The surface our binder covers is a patchwork: a helix with exposed hydrophobic side chains, loops rich in aromatic residues, and a stretch of sheet with basic residues at its edge. It belongs to a thioester dehydrase family protein from Gammaproteobacteria.

Here is the target sequence: MLPLPPVLERRLDGDALILTLDMVPELAHFQGHFPGNPILPGVAQLDWAARFGAAHFGLSLACKRLEGVKFQALVLPGQVLTLTLCYDAAKGRLHFHFASPRGVHSSGKLALAREAA

We start from this 92-residue minibinder: QFYRFPPPEYDSDDVEDLASVFFGTTEEELIAAFAAAGGETVSEEQIRKLFRRARRAARRLLRLQKRGEFSMDALREAQEEAFSERALEALR

Predicted starting complex, target first:
């Protein structure tokens, strides 16, 4: 039912946006993926990175390219993830990094253009 | 300036990397996770079948990307097709 995770904490570290996200079982992306073993798909992680990043950095959501994406560890209900977002304006790339105390879950770059200021 | 965090070790052009997007992990990790859960609802063979389908979708998406035609809508559509097939396989 829920399309976006609750944000437990929001902070800035230099140019980076850091969000603490609650992987509540009610998230829509856990439903049906997979029966008996809910696992967050990578598309949800990309969608959330794009939405949070675009809102903060003033970016278009029109993503033209994925670069260096890696999905290394399962995201499960009940976990608390740290999402780190940083924008490389020279190359037009939003960098994302999802981690938890278990380690790195995913990372990569989204080709998103800055909206006109 | 960039916030420092580990750079990606590979480009996103790899079929395996893009296929893993649909599941949020690698084929091997997913098989291991379902084996640890007792394998009750989804078998290793079903997972391998889903990943074969995901690789086909990933190849199509990589071709779109090389032509400048990638979009998040195309990615979402590919995921919906893969999960629909996975849901059917899980019910068998």

Every structure here is predicted, and every change in binding is computed rather than measured. Each variant is made from the best design so far, the working design, and compared with it.

We begin with Phe2Leu, in the binder's N-terminal loop, and the predicted call is no difference. Neither side chain keeps in contact with the target, so Phe2 stays.

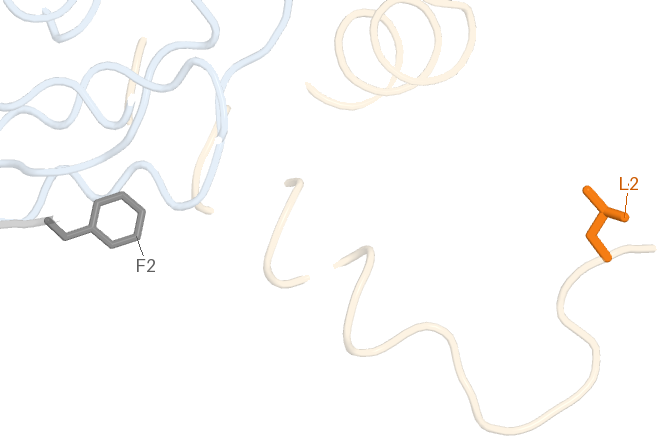
Phe2Leu has no target residue near enough to draw; in the close-ups, old side chains are gray, new ones orange and target residues blue. Dashes in these pictures mark polar contacts in a single prediction; the text follows the consensus of the predictions, so the two can differ.

If we make Leu75Trp, in the binder's fourth helix, binding is likely to be far poorer. Leucine rests against target Val43, whereas tryptophan finds no stable partner, and the whole binder shifts. Binder Val21 stops packing against target Gly42 and Val43, and binder Phe22 loses its hydrogen bond to target His33. Binder Glu9 picks up target Arg65 and Leu66, but binder Arg4 lands near the like charge of target Arg51. The indole is probably too bulky for this spot, and we keep leucine.

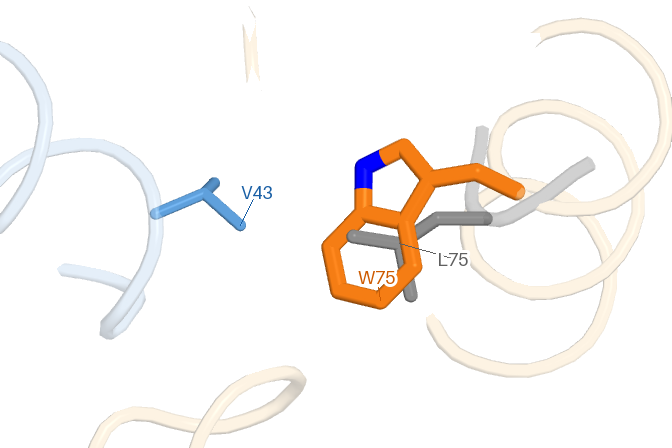
Leu75Trp is shown with target Val43.

Arg4Glu, in the N-terminal loop, probably leaves the binder holding on just as tightly. Neither residue engages the target, which may be why reversing the charge matters so little. Arg4 remains.

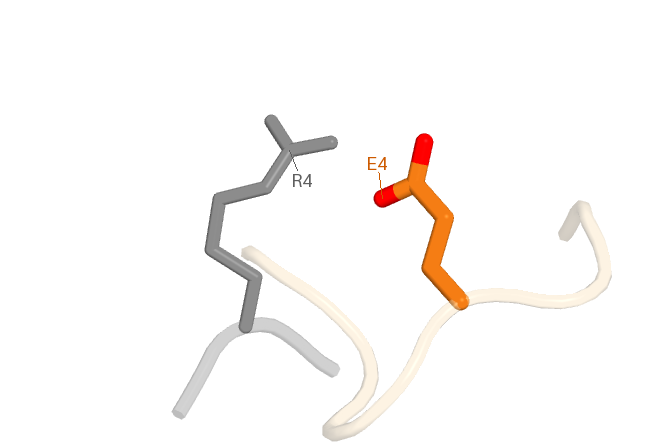
Arg4Glu has no target residue close enough to show.

Between the working design and the Phe70Tyr variant, the better predicted binder is the working design. This loop phenylalanine lies across target Cys63, Lys64, Arg65 and Leu66. Tyrosine lets go of Cys63 while keeping the rest, and a new contact between binder Glu29 and target Leu74 does not rescue it. Perhaps the added hydroxyl is awkward to accommodate where the ring fits closely. We keep phenylalanine.

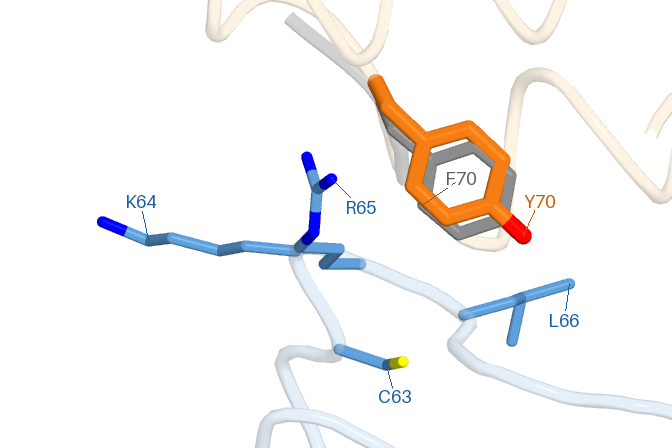
Phe70Tyr appears with target Cys63, Lys64, Arg65 and Leu66.

For Asp17Lys, in the first helix, the computed call is far worse. Aspartate sits against target Lys70 and forms a salt bridge with it; the new lysine only grazes target Val69 and Phe71. The likely cost is trading an attraction for a positive charge beside another positive charge, so Asp17 stays.

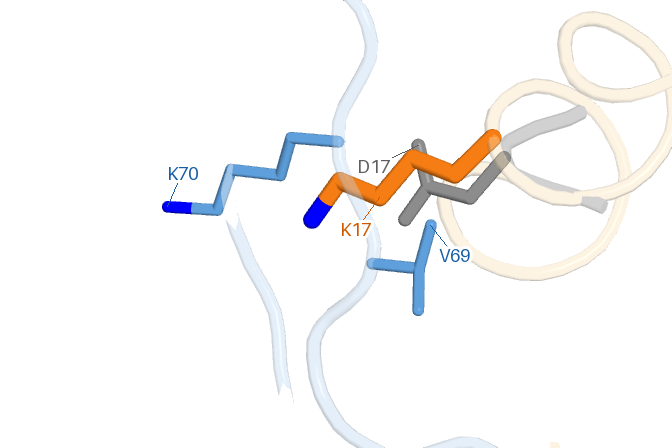
Asp17Lys is drawn with target Val69 and Lys70.

If Met72Leu is made, in the fourth helix, binding is expected to be better. Both side chains lean on target Cys63, so the contacts alone don't explain the gain. Leucine is branched and less flexible, and may give up less freedom as it settles into place. Leu72 joins the working design.

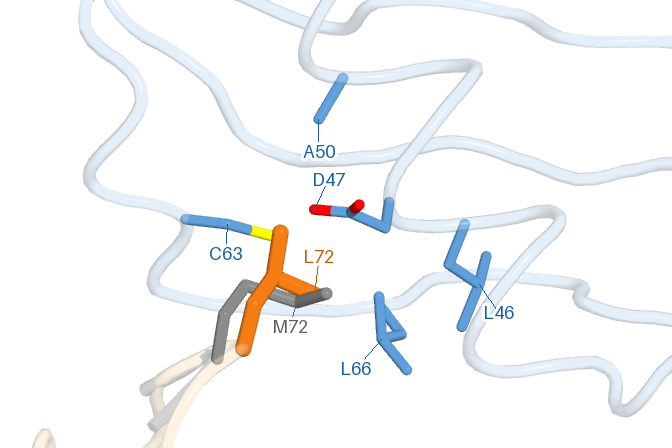
Met72Leu is shown among target Leu46, Asp47, Ala50, Cys63 and Leu66.

Val21Trp, in the first helix, is predicted to leave the binder holding on far less tightly. Valine nestles against target Gly42, Val43 and Phe71, with a backbone hydrogen bond to Gly42. Tryptophan bonds to the backbone of both Gly42 and Val43, but its packing moves off them to target Leu46, Leu66 and Val69, while retaining Phe71. Touching more of the target need not mean fitting it better, and this site seems to suit a compact side chain. We keep valine.

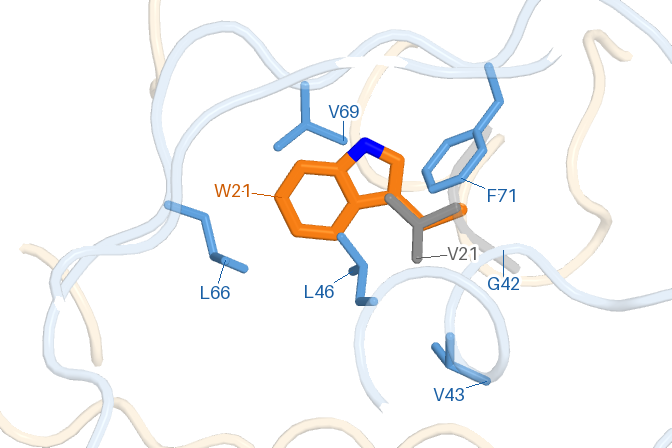
Val21Trp appears with target Gly42, Val43, Leu46, Leu66, Val69 and Phe71.

Of the working design and the Val42Phe variant, the better modelled binder is the variant. Valine, in a binder loop, only brushes target Asn37, while phenylalanine lies against target Phe34. The longer side chain plausibly closes a gap and buries one aromatic surface against another. We carry Phe42 forward alongside Leu72.

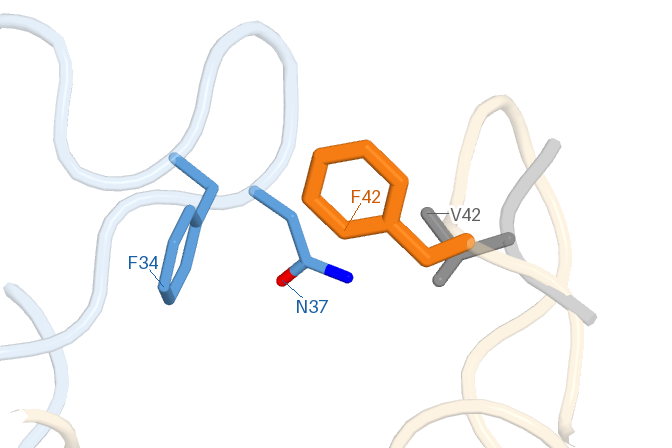
Val42Phe is shown with target Phe34 and Asn37.

Arg4Glu comes up again on this new background, and the predicted call is no difference. This loop position still has no lasting partner with either charge, so we retain arginine.

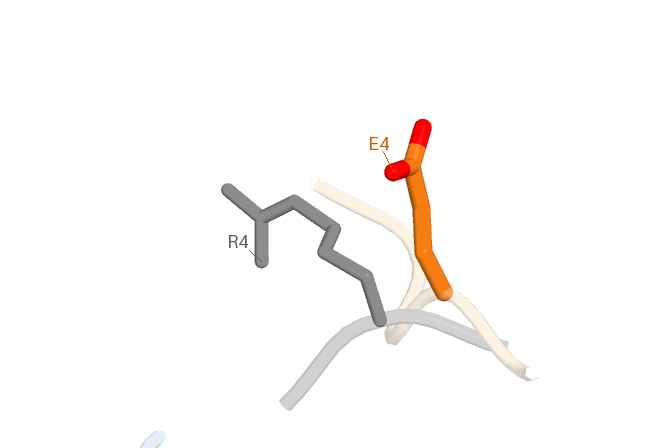
Arg4Glu appears without target residues, none being near enough.

If we make Phe5Asp, in the N-terminal loop, predicted binding is comparable. Phenylalanine lies on the target's sheet, over Thr84, His95 and His97, and aspartate holds none of them. Meanwhile, binder Phe83 gains a contact with target His33. Losing a whole ring so cheaply suggests that this patch of sheet contributes little. With nothing gained overall, Phe5 stays.

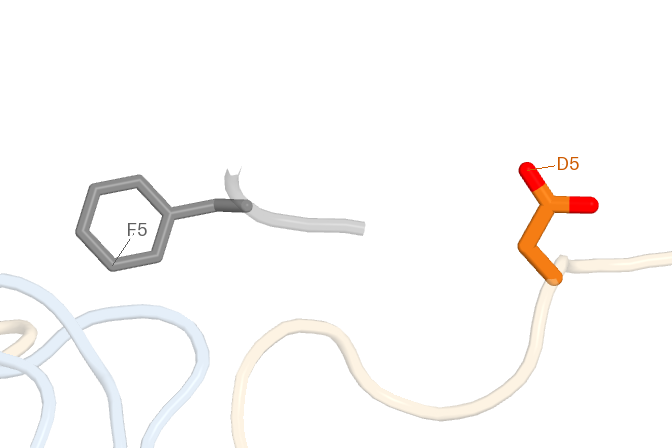
Phe5Asp has no target residue within drawing range.

Phe2Leu, repeated on the current working design, is expected to leave the binder holding on just as tightly. Phenylalanine has no regular partner, and leucine just skims target Asp15, a charged residue with little to offer a hydrocarbon. The mutation is not kept.

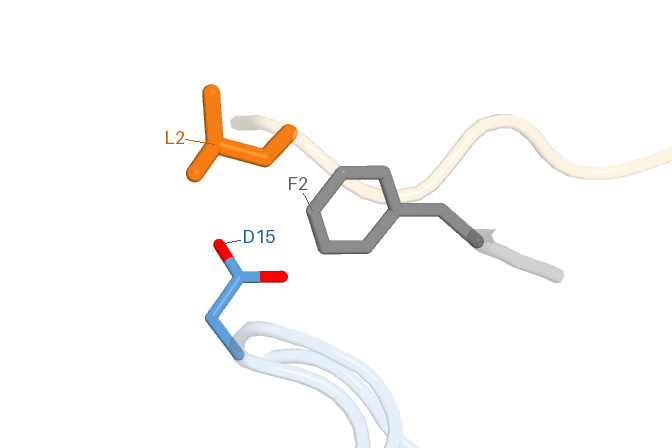
Phe2Leu is shown with target Asp15.

Between the working design and the Tyr3Ser variant, neither is the better predicted binder. Tyrosine reaches from the N-terminal loop to target Thr84, and the much smaller serine gives up that contact. Here is another touch on the sheet that looks dispensable. We leave Tyr3 in place.

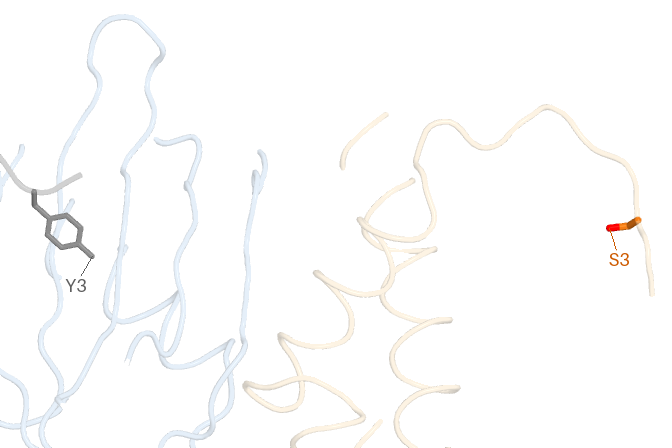
Tyr3Ser appears with no target residue close enough to draw.

For Gln1Gly, at the very start of the binder, the computed call is no difference. Neither residue settles on the target, so removing the side chain presumably takes nothing from the interface. Gln1 remains.

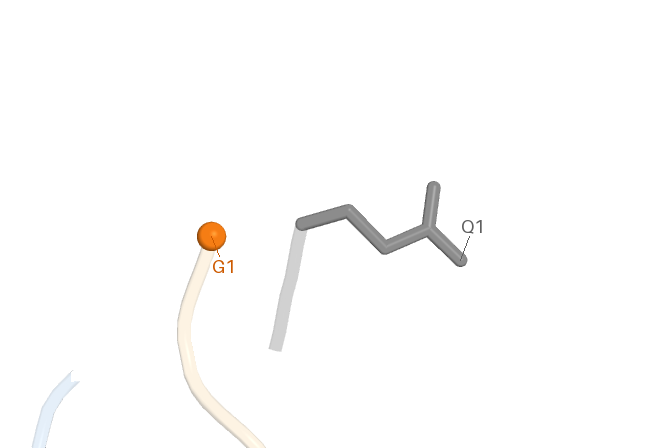
Gln1Gly is shown without any nearby target residue.

If Phe83Ile is made, in the fourth helix, binding is expected to be comparable. Both side chains rest against target Phe34, so a branched hydrocarbon can apparently stand in for the ring. Elsewhere, binder Val21 loses a backbone hydrogen bond to target Val43, at no evident net cost. We stay with phenylalanine.

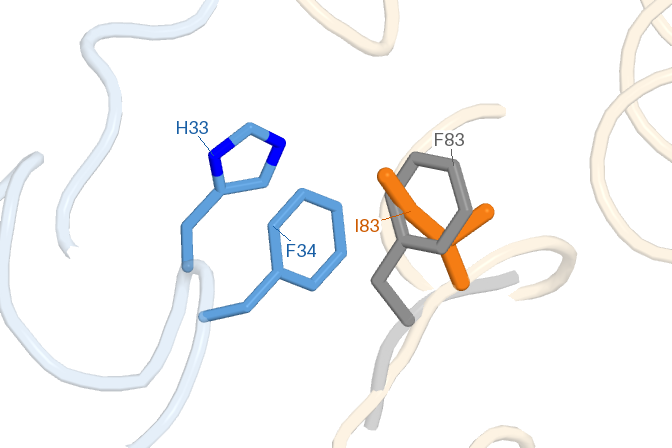
Phe83Ile is drawn with target His33 and Phe34.

Phe5Asn, back in the N-terminal loop, is predicted to leave the binder's grip about the same. Asparagine gives up the ring's contacts with target Thr84, His95 and His97, just as aspartate does. A charged and a neutral replacement now agree, strengthening the case that this packing is optional. The working design is unchanged.

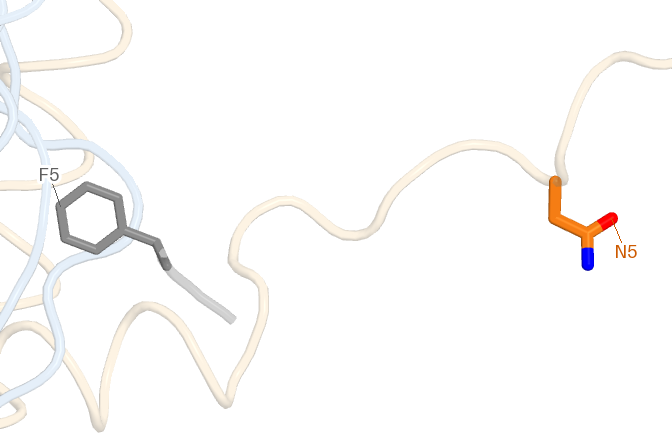
Phe5Asn has no target residue near enough to include.

Of the working design and the Ser12Asn variant, neither comes out ahead in modelled binding. We are swapping one small polar side chain for another at a loop position where neither engages the target. Binder Phe83 picks up target His33, with no apparent benefit, and we keep serine.

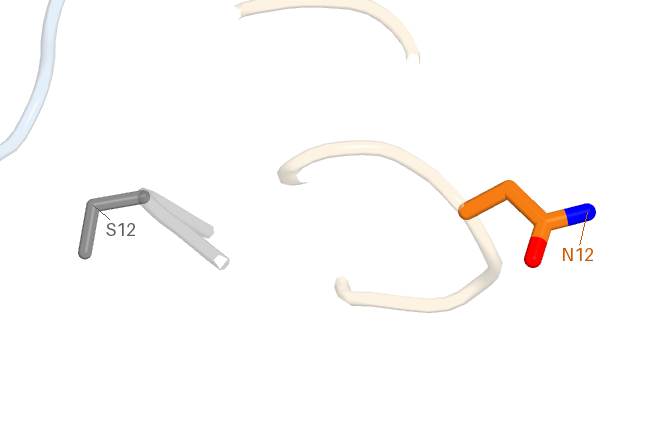
Ser12Asn appears without target residues, since none lies close enough.

For Tyr10Asn, in the same loop, the predicted call is no difference. Tyrosine leans against target Lys70, and asparagine does not. This is the lysine that pairs with binder Asp17, so the charge facing it seems to matter more than the ring beside it. Tyr10 stays.

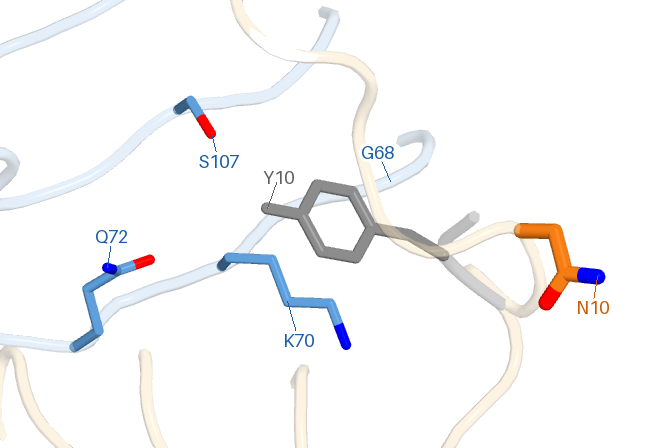
Tyr10Asn is shown with target Gly68, Lys70, Gln72 and Ser107.

The best design overall therefore carries two mutations, Met72Leu and Val42Phe. It is predicted to bind better than our starting point, and its interface is modelled with confidence.

Here is its sequence: QFYRFPPPEYDSDDVEDLASVFFGTTEEELIAAFAAAGGETFSEEQIRKLFRRARRAARRLLRLQKRGEFSLDALREAQEEAFSERALEALR

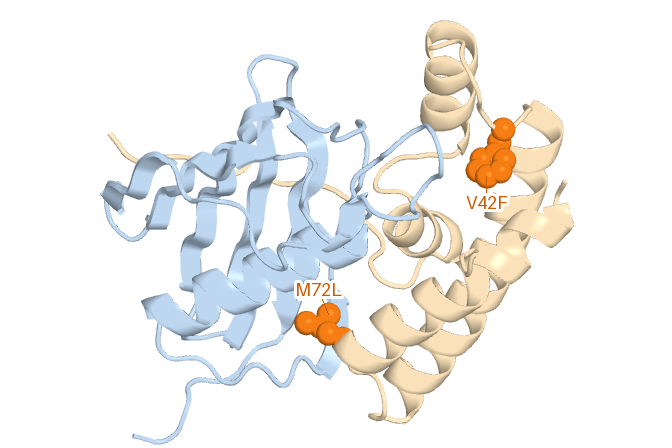
The whole final complex shows the target in pale blue and the binder in pale orange, with the side chains from Met72Leu and Val42Phe as orange spheres.

So what does this target want from a binder? The predictions favor hydrophobic side chains sized to their sites. Around target Val43, that means a compact valine at binder position 21 and leucine at 75. At target Cys63, it means leucine over methionine at binder position 72, and phenylalanine at 70. Target Phe34 rewards a phenylalanine reaching out from binder position 42, and accepts either phenylalanine or isoleucine at 83. The predictions also favor an acidic side chain at binder position 17, paired with target Lys70.

The binder's N-terminal loop tolerates each single mutation we try, even those that remove contacts, but none brings a gain. The choices to avoid, by these predictions, are tryptophan at binder position 21 or 75, a positive charge at 17, and a hydroxyl on the ring at 70.